# Editing a minibinder against a Clostridium tetraphosphatase

The target was bis(5'-nucleosyl)-tetraphosphatase [asymmetrical] from Clostridium.

Target sequence: MDFEKSCGAVIYRMIDGNLEFLTISHRNDGHWGFPKGHMEENECEEETAVREVSEETGLLVTIINGFRESVDYLIKQETRKEVVYFLAQVQSQIVHIQVEEVADYKWSSFQQTKQLLSYKSSKEVLEKACQFIVETVKKSNEKK

Starting binder: QKIKSFSIKENKKKKKKKKGKGKKATYTLEVVFEDGTIKTSELEAKDDIELFEAMNLARQEMYQ

The predicted pose of the binder on its target:
């Protein structure tokens, strides 16, 4: 049984009062998901996520503390894969996809992103990110 | 005119209002714009996802 680990991030921005989420489509299968990639030997999870986001999208992000979602599944029953997602916000940076691996990108509303995402597990991660954003805003109001 | 920040606060229930079927809480959304304008909206939501969407709609309406 082989093991693979990837890290990435749910990335959002606010444009004209709208929160939008970034998705990318990979060239080899056309599936839509969040930016992510394999963890290298001397990286922690957050370093991997920041590097992979930069490589695939050109965005330079800072991980928001307190959000970490892991998805586990089997690939071809020989490899166990874990993908860890963090959360990050950008303001005005421009996406520059890595065209050898990424076919397209899209900024979309929550509902549009949920419909666009290919896998149920990615939709679940998106929902948890939204819940975290709301809870964070609620808690900032409870304490000075 | 850009949004500088926003916040949400749950409105405390004032004496039982156990009417109807829905178990929705009420909230006040406050949006501060970069020019100093402040706008507010009253929202209802049963859970955090519904609240997230209500907040987005309210912010869109404030942009007008």
């Amino acid at each position: 049984m082989d093991f693979e680990k990837s890290c990435g991030a749910v990335i959002y921005r606010m444009i004209d009062g709208n929160l939008e989420f970034l998705t990318i489509s990979h060239r080899n299968d056309g599936h839509w998901g969040f930016p992510k990639g394999h963890m290298e030997e001397n990286e922690c999870e957050e370093e991997t996520a920041v590097r992979e986001v930069s490589e695939e999208t050109g965005l330079l992000v800072t991980i928001i503390n307190g959000f970490r979602e892991s998805v586990d599944y089997l690939i071809k029953q020989e490899t166990r894969k874990e993908v860890v997602y963090f959360l990050a916000q950008v303001q005005s940076q421009i996406v520059h996809i890595q065209v050898e691996e990424v076919a397209d990108y899209k900024w979309s509303s929550f509902q549009q992103t949920k419909q666009l995402l290919s896998y149920k597990s990615s939709k679940e991660v998106l929902e948890k990110a939204c819940q975290f954003i709301v809870e964070t805003v609620k808690k900032s109001n409870e304490k000075k | 005119q850009k949004i500088k920040s926003f916040s949400i606060k749950e409105n405390k229930k004032k004496k039982k209002k156990k009417k109807g079927k829905g178990k929705k809480a009420t909230y006040t959304l406050e949006v501060v714009f970069e020019d100093g304008t402040i706008k507010t909206s009253e929202l209802e939501a049963k859970d955090d996802i519904e609240l997230f969407e209500a907040m987005n709609l309210a912010r869109q309406e404030m942009y007008q």

All structures and changes in binding were computed, not measured.

## Step 1: I8N+Y63R

In the starting binder, the first parent sequence, Ile8 on strand 1 lay against the target's Val137 and Lys138 and made a backbone hydrogen bond to Asn141. Binder Tyr63, on helix 2, touched the target's Asp16 and Gly17. I8N+Y63R was predicted to make a far looser binder than the parent sequence. No reliable bound arrangement emerged. Both edits put more polar groups at packing positions, so either could have been responsible.

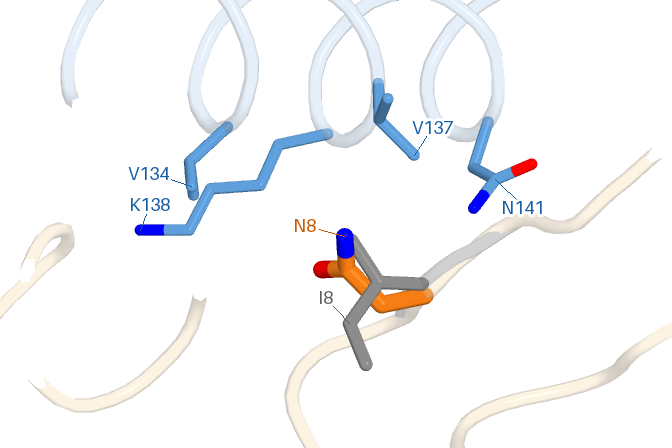
I8N overlaid on the parent pose near target Val137, Lys138 and Asn141, with the old side chain gray, the new one orange and target residues blue. Here and below, any dashes link polar atoms that lie close in one sampled model; the discussion ignores those that don't recur across predictions.

## Step 2: Q60R

Gln60, on the binder's helix 2, touched and hydrogen-bonded to the target's Asn18. For Q60R, the computed call was no real difference. Arginine only grazed Asn18, which suggested that the glutamine's hydrogen bond contributed little. The parent sequence kept Gln60.

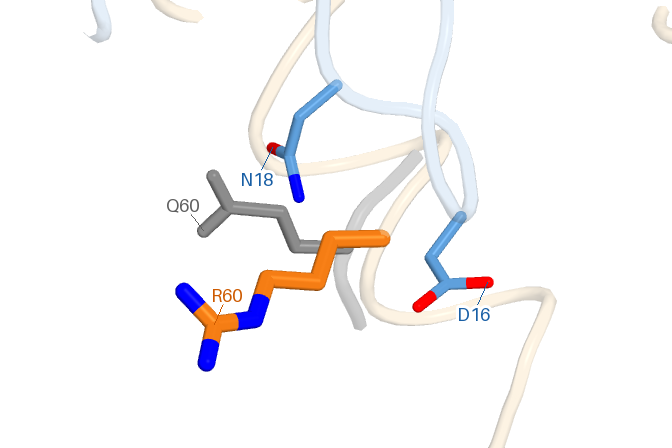
Q60R beside target Asp16 and Asn18.

## Step 3: I49L

Ile49, early in the binder's helix 2, rested against the target's helical residues Phe110, Glu127 and Gln131. With I49L introduced, the prediction showed steady binding. Leucine held Phe110 and Glu127 but not Gln131, while binder Asp48 and Glu53 stopped packing against target Glu135 and Gln111, respectively. A similarly sized aliphatic group apparently sufficed, though the edit was not kept.

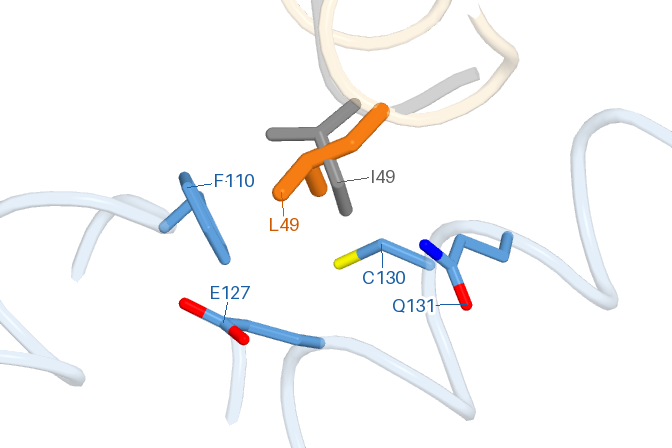
I49L among target Phe110, Glu127, Cys130 and Gln131.

## Step 4: I49S

Serine replaced the same isoleucine next to the target's Phe110. Introducing I49S was predicted to lower binding sharply. The binder could no longer be placed with confidence, probably because a small hydroxyl side chain could not cover the aromatic surface as isoleucine and leucine had.

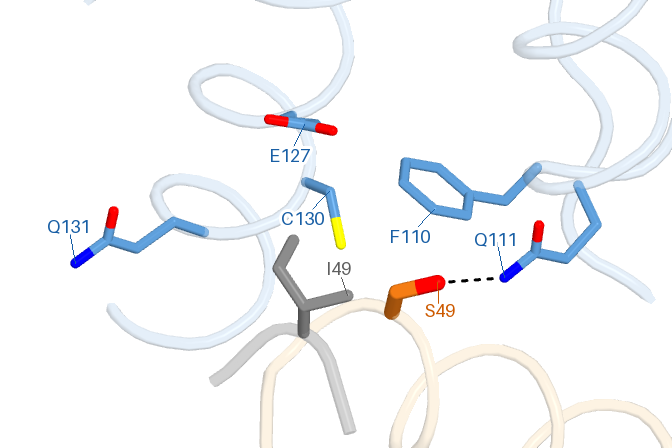
I49S with target Phe110, Glu127 and Gln131.

## Step 5: L51Y

The binder's Leu51, on helix 2, met Val134 on a target helix. Following L51Y, the binder was expected to hold the target much less tightly. Its position became uncertain, and the likeliest reading was that a long, rigid phenol fitted poorly into the space leucine had filled.

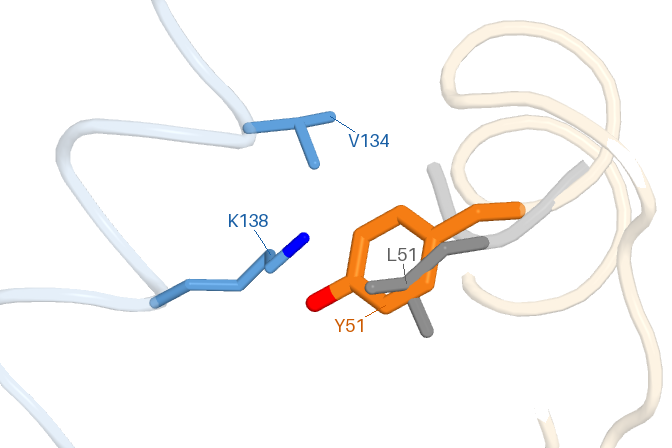
L51Y near target Val134 and Lys138.

## Step 6: R59D

Arg59, farther along the binder's helix 2, leaned on Gly17 in a target loop and hydrogen-bonded to its backbone. R59D made the modelled binder far looser than the parent sequence. There was no dependable complex to inspect. Aspartate would have lacked arginine's reach and hydrogen-bond donors, and its charge may have been unwelcome near the target's Asp16.

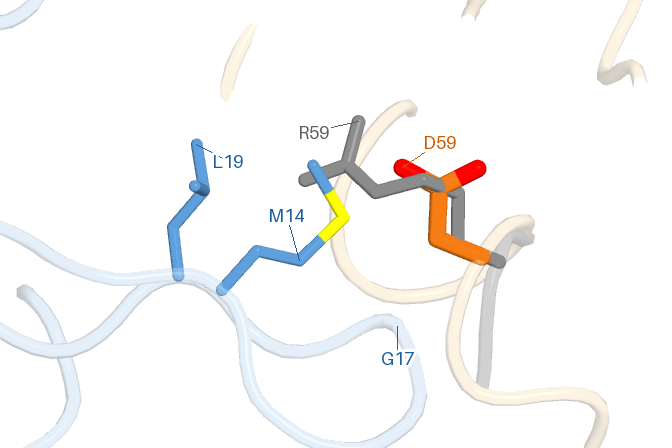
R59D overlaid on the parent pose, with target Met14, Gly17 and Leu19.

## Step 7: F6M+I49F

Phe6, on the binder's strand 1, covered the target's Met14 and Val137, while binder Ile49 adjoined target Phe110, Glu127 and Gln131. The computed verdict on F6M+I49F was much worse. The binding mode was unresolved. Losing a ring at position 6 could have left a gap, and adding one at 49 could have caused crowding, but neither edit was tried alone.

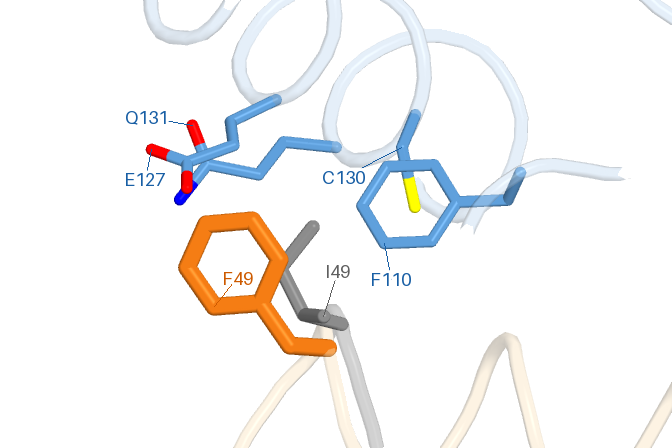
I49F among target Phe110, Glu127, Cys130 and Gln131.

## Step 8: Y27W

Tyr27, on the binder's strand 2, lay against the target's Lys138. With Y27W in place, the prediction showed tighter binding. Tryptophan kept that partner, binder Met55 gained contact with target Val137, and binder Asp48 no longer packed against the like-charged target Glu135. The broader indole may have covered the lysine's aliphatic stem better, although the neighboring shifts could also have helped. This variant became the parent sequence.

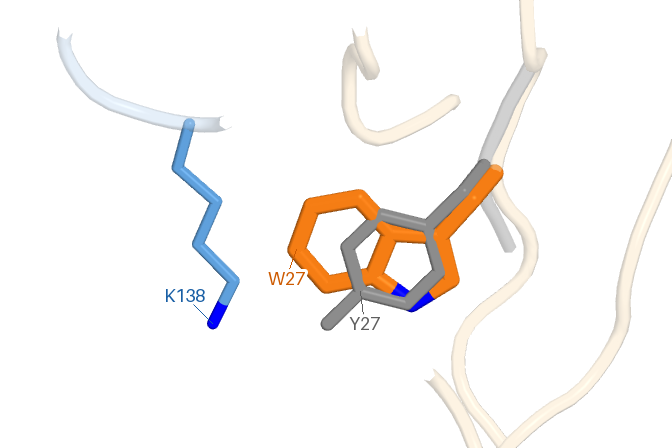
Y27W beside target Lys138.

## Step 9: S7N

Ser7, on the binder's strand 1, only brushed the target's Val137 and Asn141. Introducing S7N was predicted to leave binding intact. Asparagine made fuller contact with Asn141, but this polar loop site seemed to offer little reward, and Ser7 stayed.

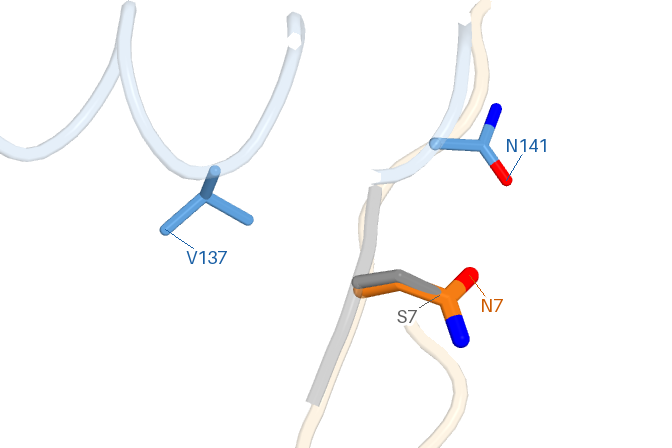
S7N near target Val137 and Asn141.

## Step 10: F6N+F52P

Binder Phe6 bridged the target's Met14 and Val137. Phe52, on the binder's helix 2, sat in a hydrophobic pocket formed by target Leu19, Phe21, Phe110, Cys130, Ile133 and Val134. Following F6N+F52P, the binder was expected to bind far less tightly. No convincing complex remained. Proline probably emptied the pocket and disturbed the helix, but the loss of the Phe6 ring could also have mattered.

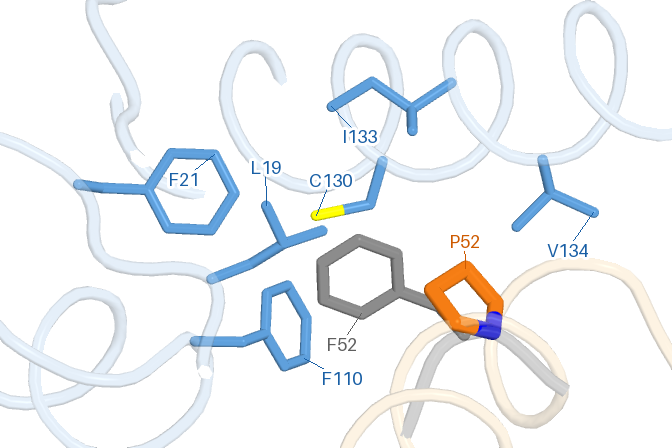
F52P overlaid on the parent pose, amid target Leu19, Phe21, Phe110, Cys130, Ile133 and Val134.

## Step 11: L51P

Proline replaced the binder's Leu51 opposite target Val134. Relative to the parent sequence, L51P gave a far looser binder in the prediction. Its contacts could not be assigned reliably. Proline lacks the amide hydrogen that helical bonding uses, so it may have cost both local structure and packing.

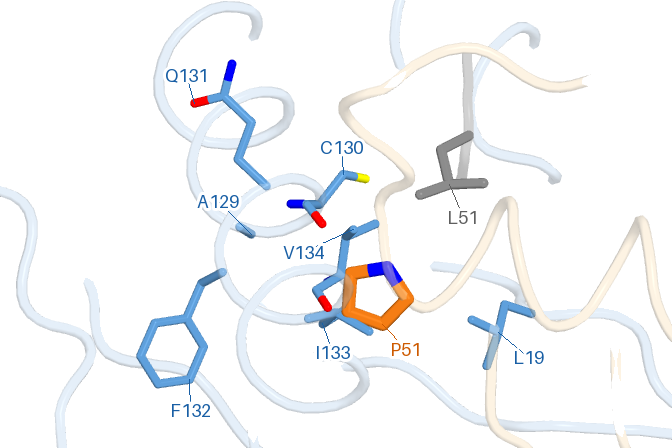
L51P overlaid on the parent pose, near target Cys130, Ile133 and Val134.

## Step 12: D48G+I49L

Asp48, on the binder's helix 2, touched the target's Gln131 and Val134 and formed a salt bridge with Lys138, despite lying near Glu135. Binder Ile49 still adjoined target Phe110. For D48G+I49L, the computed call was far worse. The binder found no well-defined seat. Since I49L had been neutral in the earlier parent sequence, suspicion fell on glycine, which cannot form the salt bridge and tends to loosen helices.

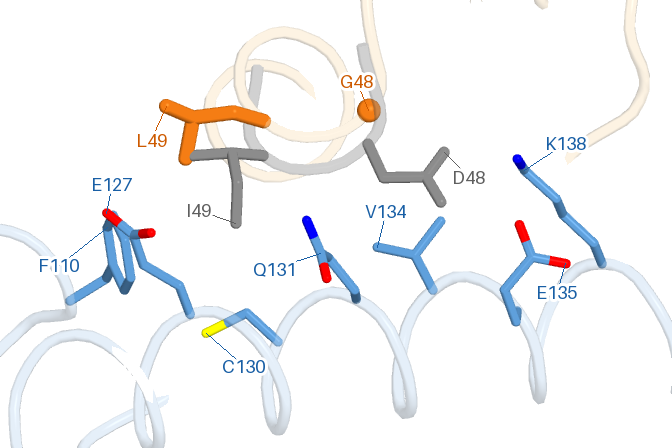
D48G+I49L overlaid on the parent pose, with target Phe110, Gln131, Val134, Glu135 and Lys138.

## Step 13: F6P+L51F

Binder Phe6 contacted the target's Met14 and Val137, and binder Leu51 its Val134. With F6P+L51F introduced, the prediction showed much looser binding. The placement was again unreliable. Proline could have disrupted strand 1, and phenylalanine might have fitted as poorly as tyrosine seemed to, but their effects could not be separated.

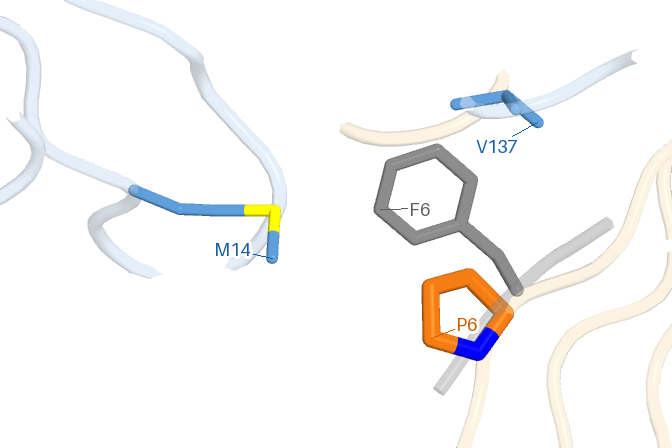
F6P overlaid on the parent pose, beside target Met14 and Val137.

## Step 14: L51T

Threonine took the place of binder Leu51 against target Val134. Introducing L51T lowered predicted binding steeply. No trustworthy interface was left. Being short, polar and beta-branched, threonine probably served both the packing and the helix less well than leucine.

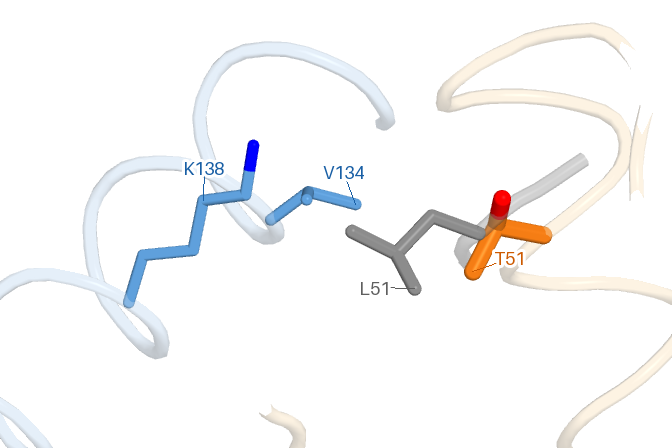
L51T near target Val134 and Lys138.

## Step 15: I8L+R59L

In this parent sequence, Ile8 touched the target's Val137 and Lys138. Binder Arg59 lay across target Met14, Gly17 and Leu19, hydrogen-bonding to the Gly17 backbone. Following I8L+R59L, the binder was expected to bind far more tightly.

Leu8 kept both partners and added a backbone-to-backbone hydrogen bond with target Val137, while Leu59 touched only Gly17. Binder Asn56 now packed against target Leu19, and binder Gln60 made a main-chain hydrogen bond with the Gly17 backbone, although binder Met55 lost target Val137. The new backbone bonds suggested a closer seating, for which neither edit alone could be credited. Both were carried into the parent sequence.

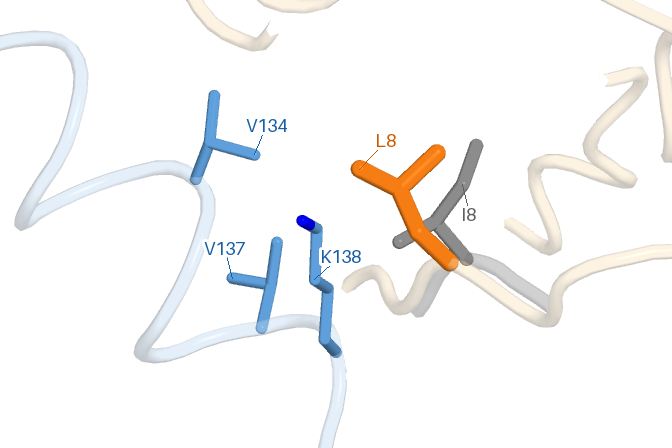
I8L with target Val134, Val137 and Lys138.

## Step 16: K9I+I49L

Lys9, on the binder's strand 1, scarcely reached target Asn141, and binder Ile49 met target Phe110, Glu127 and Gln131. K9I+I49L was predicted to make the binder neither appreciably tighter nor looser. Ile9 picked up target Lys139 and Leu49 kept the isoleucine's partners, but binder Leu59 lost target Gly17. These exchanges were perhaps minor or offsetting, and neither edit was kept.

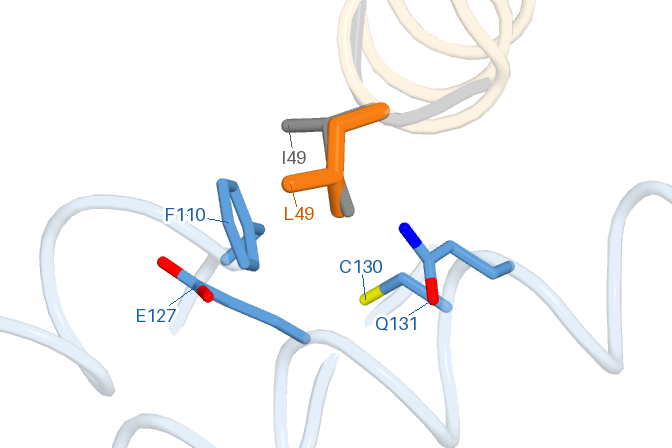
I49L beside target Phe110, Glu127, Cys130 and Gln131.

## The design with I8L+Y27W+R59L

The best design overall carried I8L+Y27W+R59L. It was predicted to bind far better than the start, with a confidently modelled interface.

Final binder: QKIKSFSLKENKKKKKKKKGKGKKATWTLEVVFEDGTIKTSELEAKDDIELFEAMNLALQEMYQ

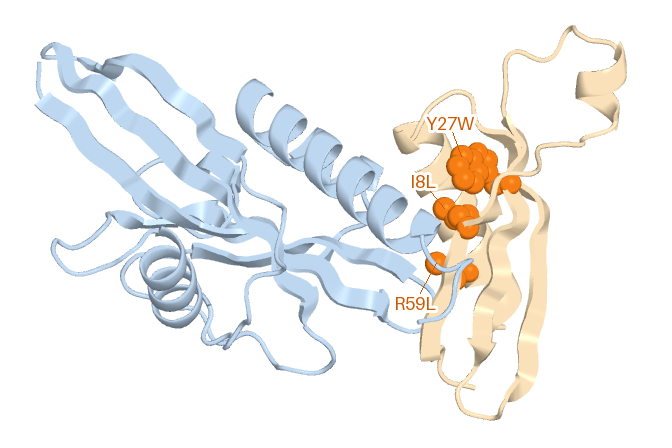
The whole complex, with the target pale blue, the binder pale orange and the side chains from I8L+Y27W+R59L as orange spheres.

The predictions favored a binder helix presenting Phe52 to the target's hydrophobic pocket, flanked by isoleucine or leucine at 49 against target Phe110 and leucine at 51 against target Val134. Polar support came from binder Asp48, paired with target Lys138, and Glu53, hydrogen-bonded to target Gln111. The case for Phe52 and Asp48 rested on contacts and paired edits, and Glu53 was never varied.

On the binder's strands, the favored arrangement had Phe6 over target Met14 and Val137, Leu8 along Val137 and Lys138, and a large aromatic, tryptophan, at 27 against Lys138. The target's Asp16 to Asn18 loop was met by binder Leu59, Gln60 and Tyr63. Position 59 needed no positive charge, at least alongside Leu8, and positions 7, 9 and 60 tolerated the changes tried.

The predictions argued against serine at 49, tyrosine, threonine or proline at 51, and aspartate at 59. With less certainty about which edit was responsible, they also disfavored combinations that removed Phe6, Phe52 or Asp48, or that made positions 8 and 63 more polar.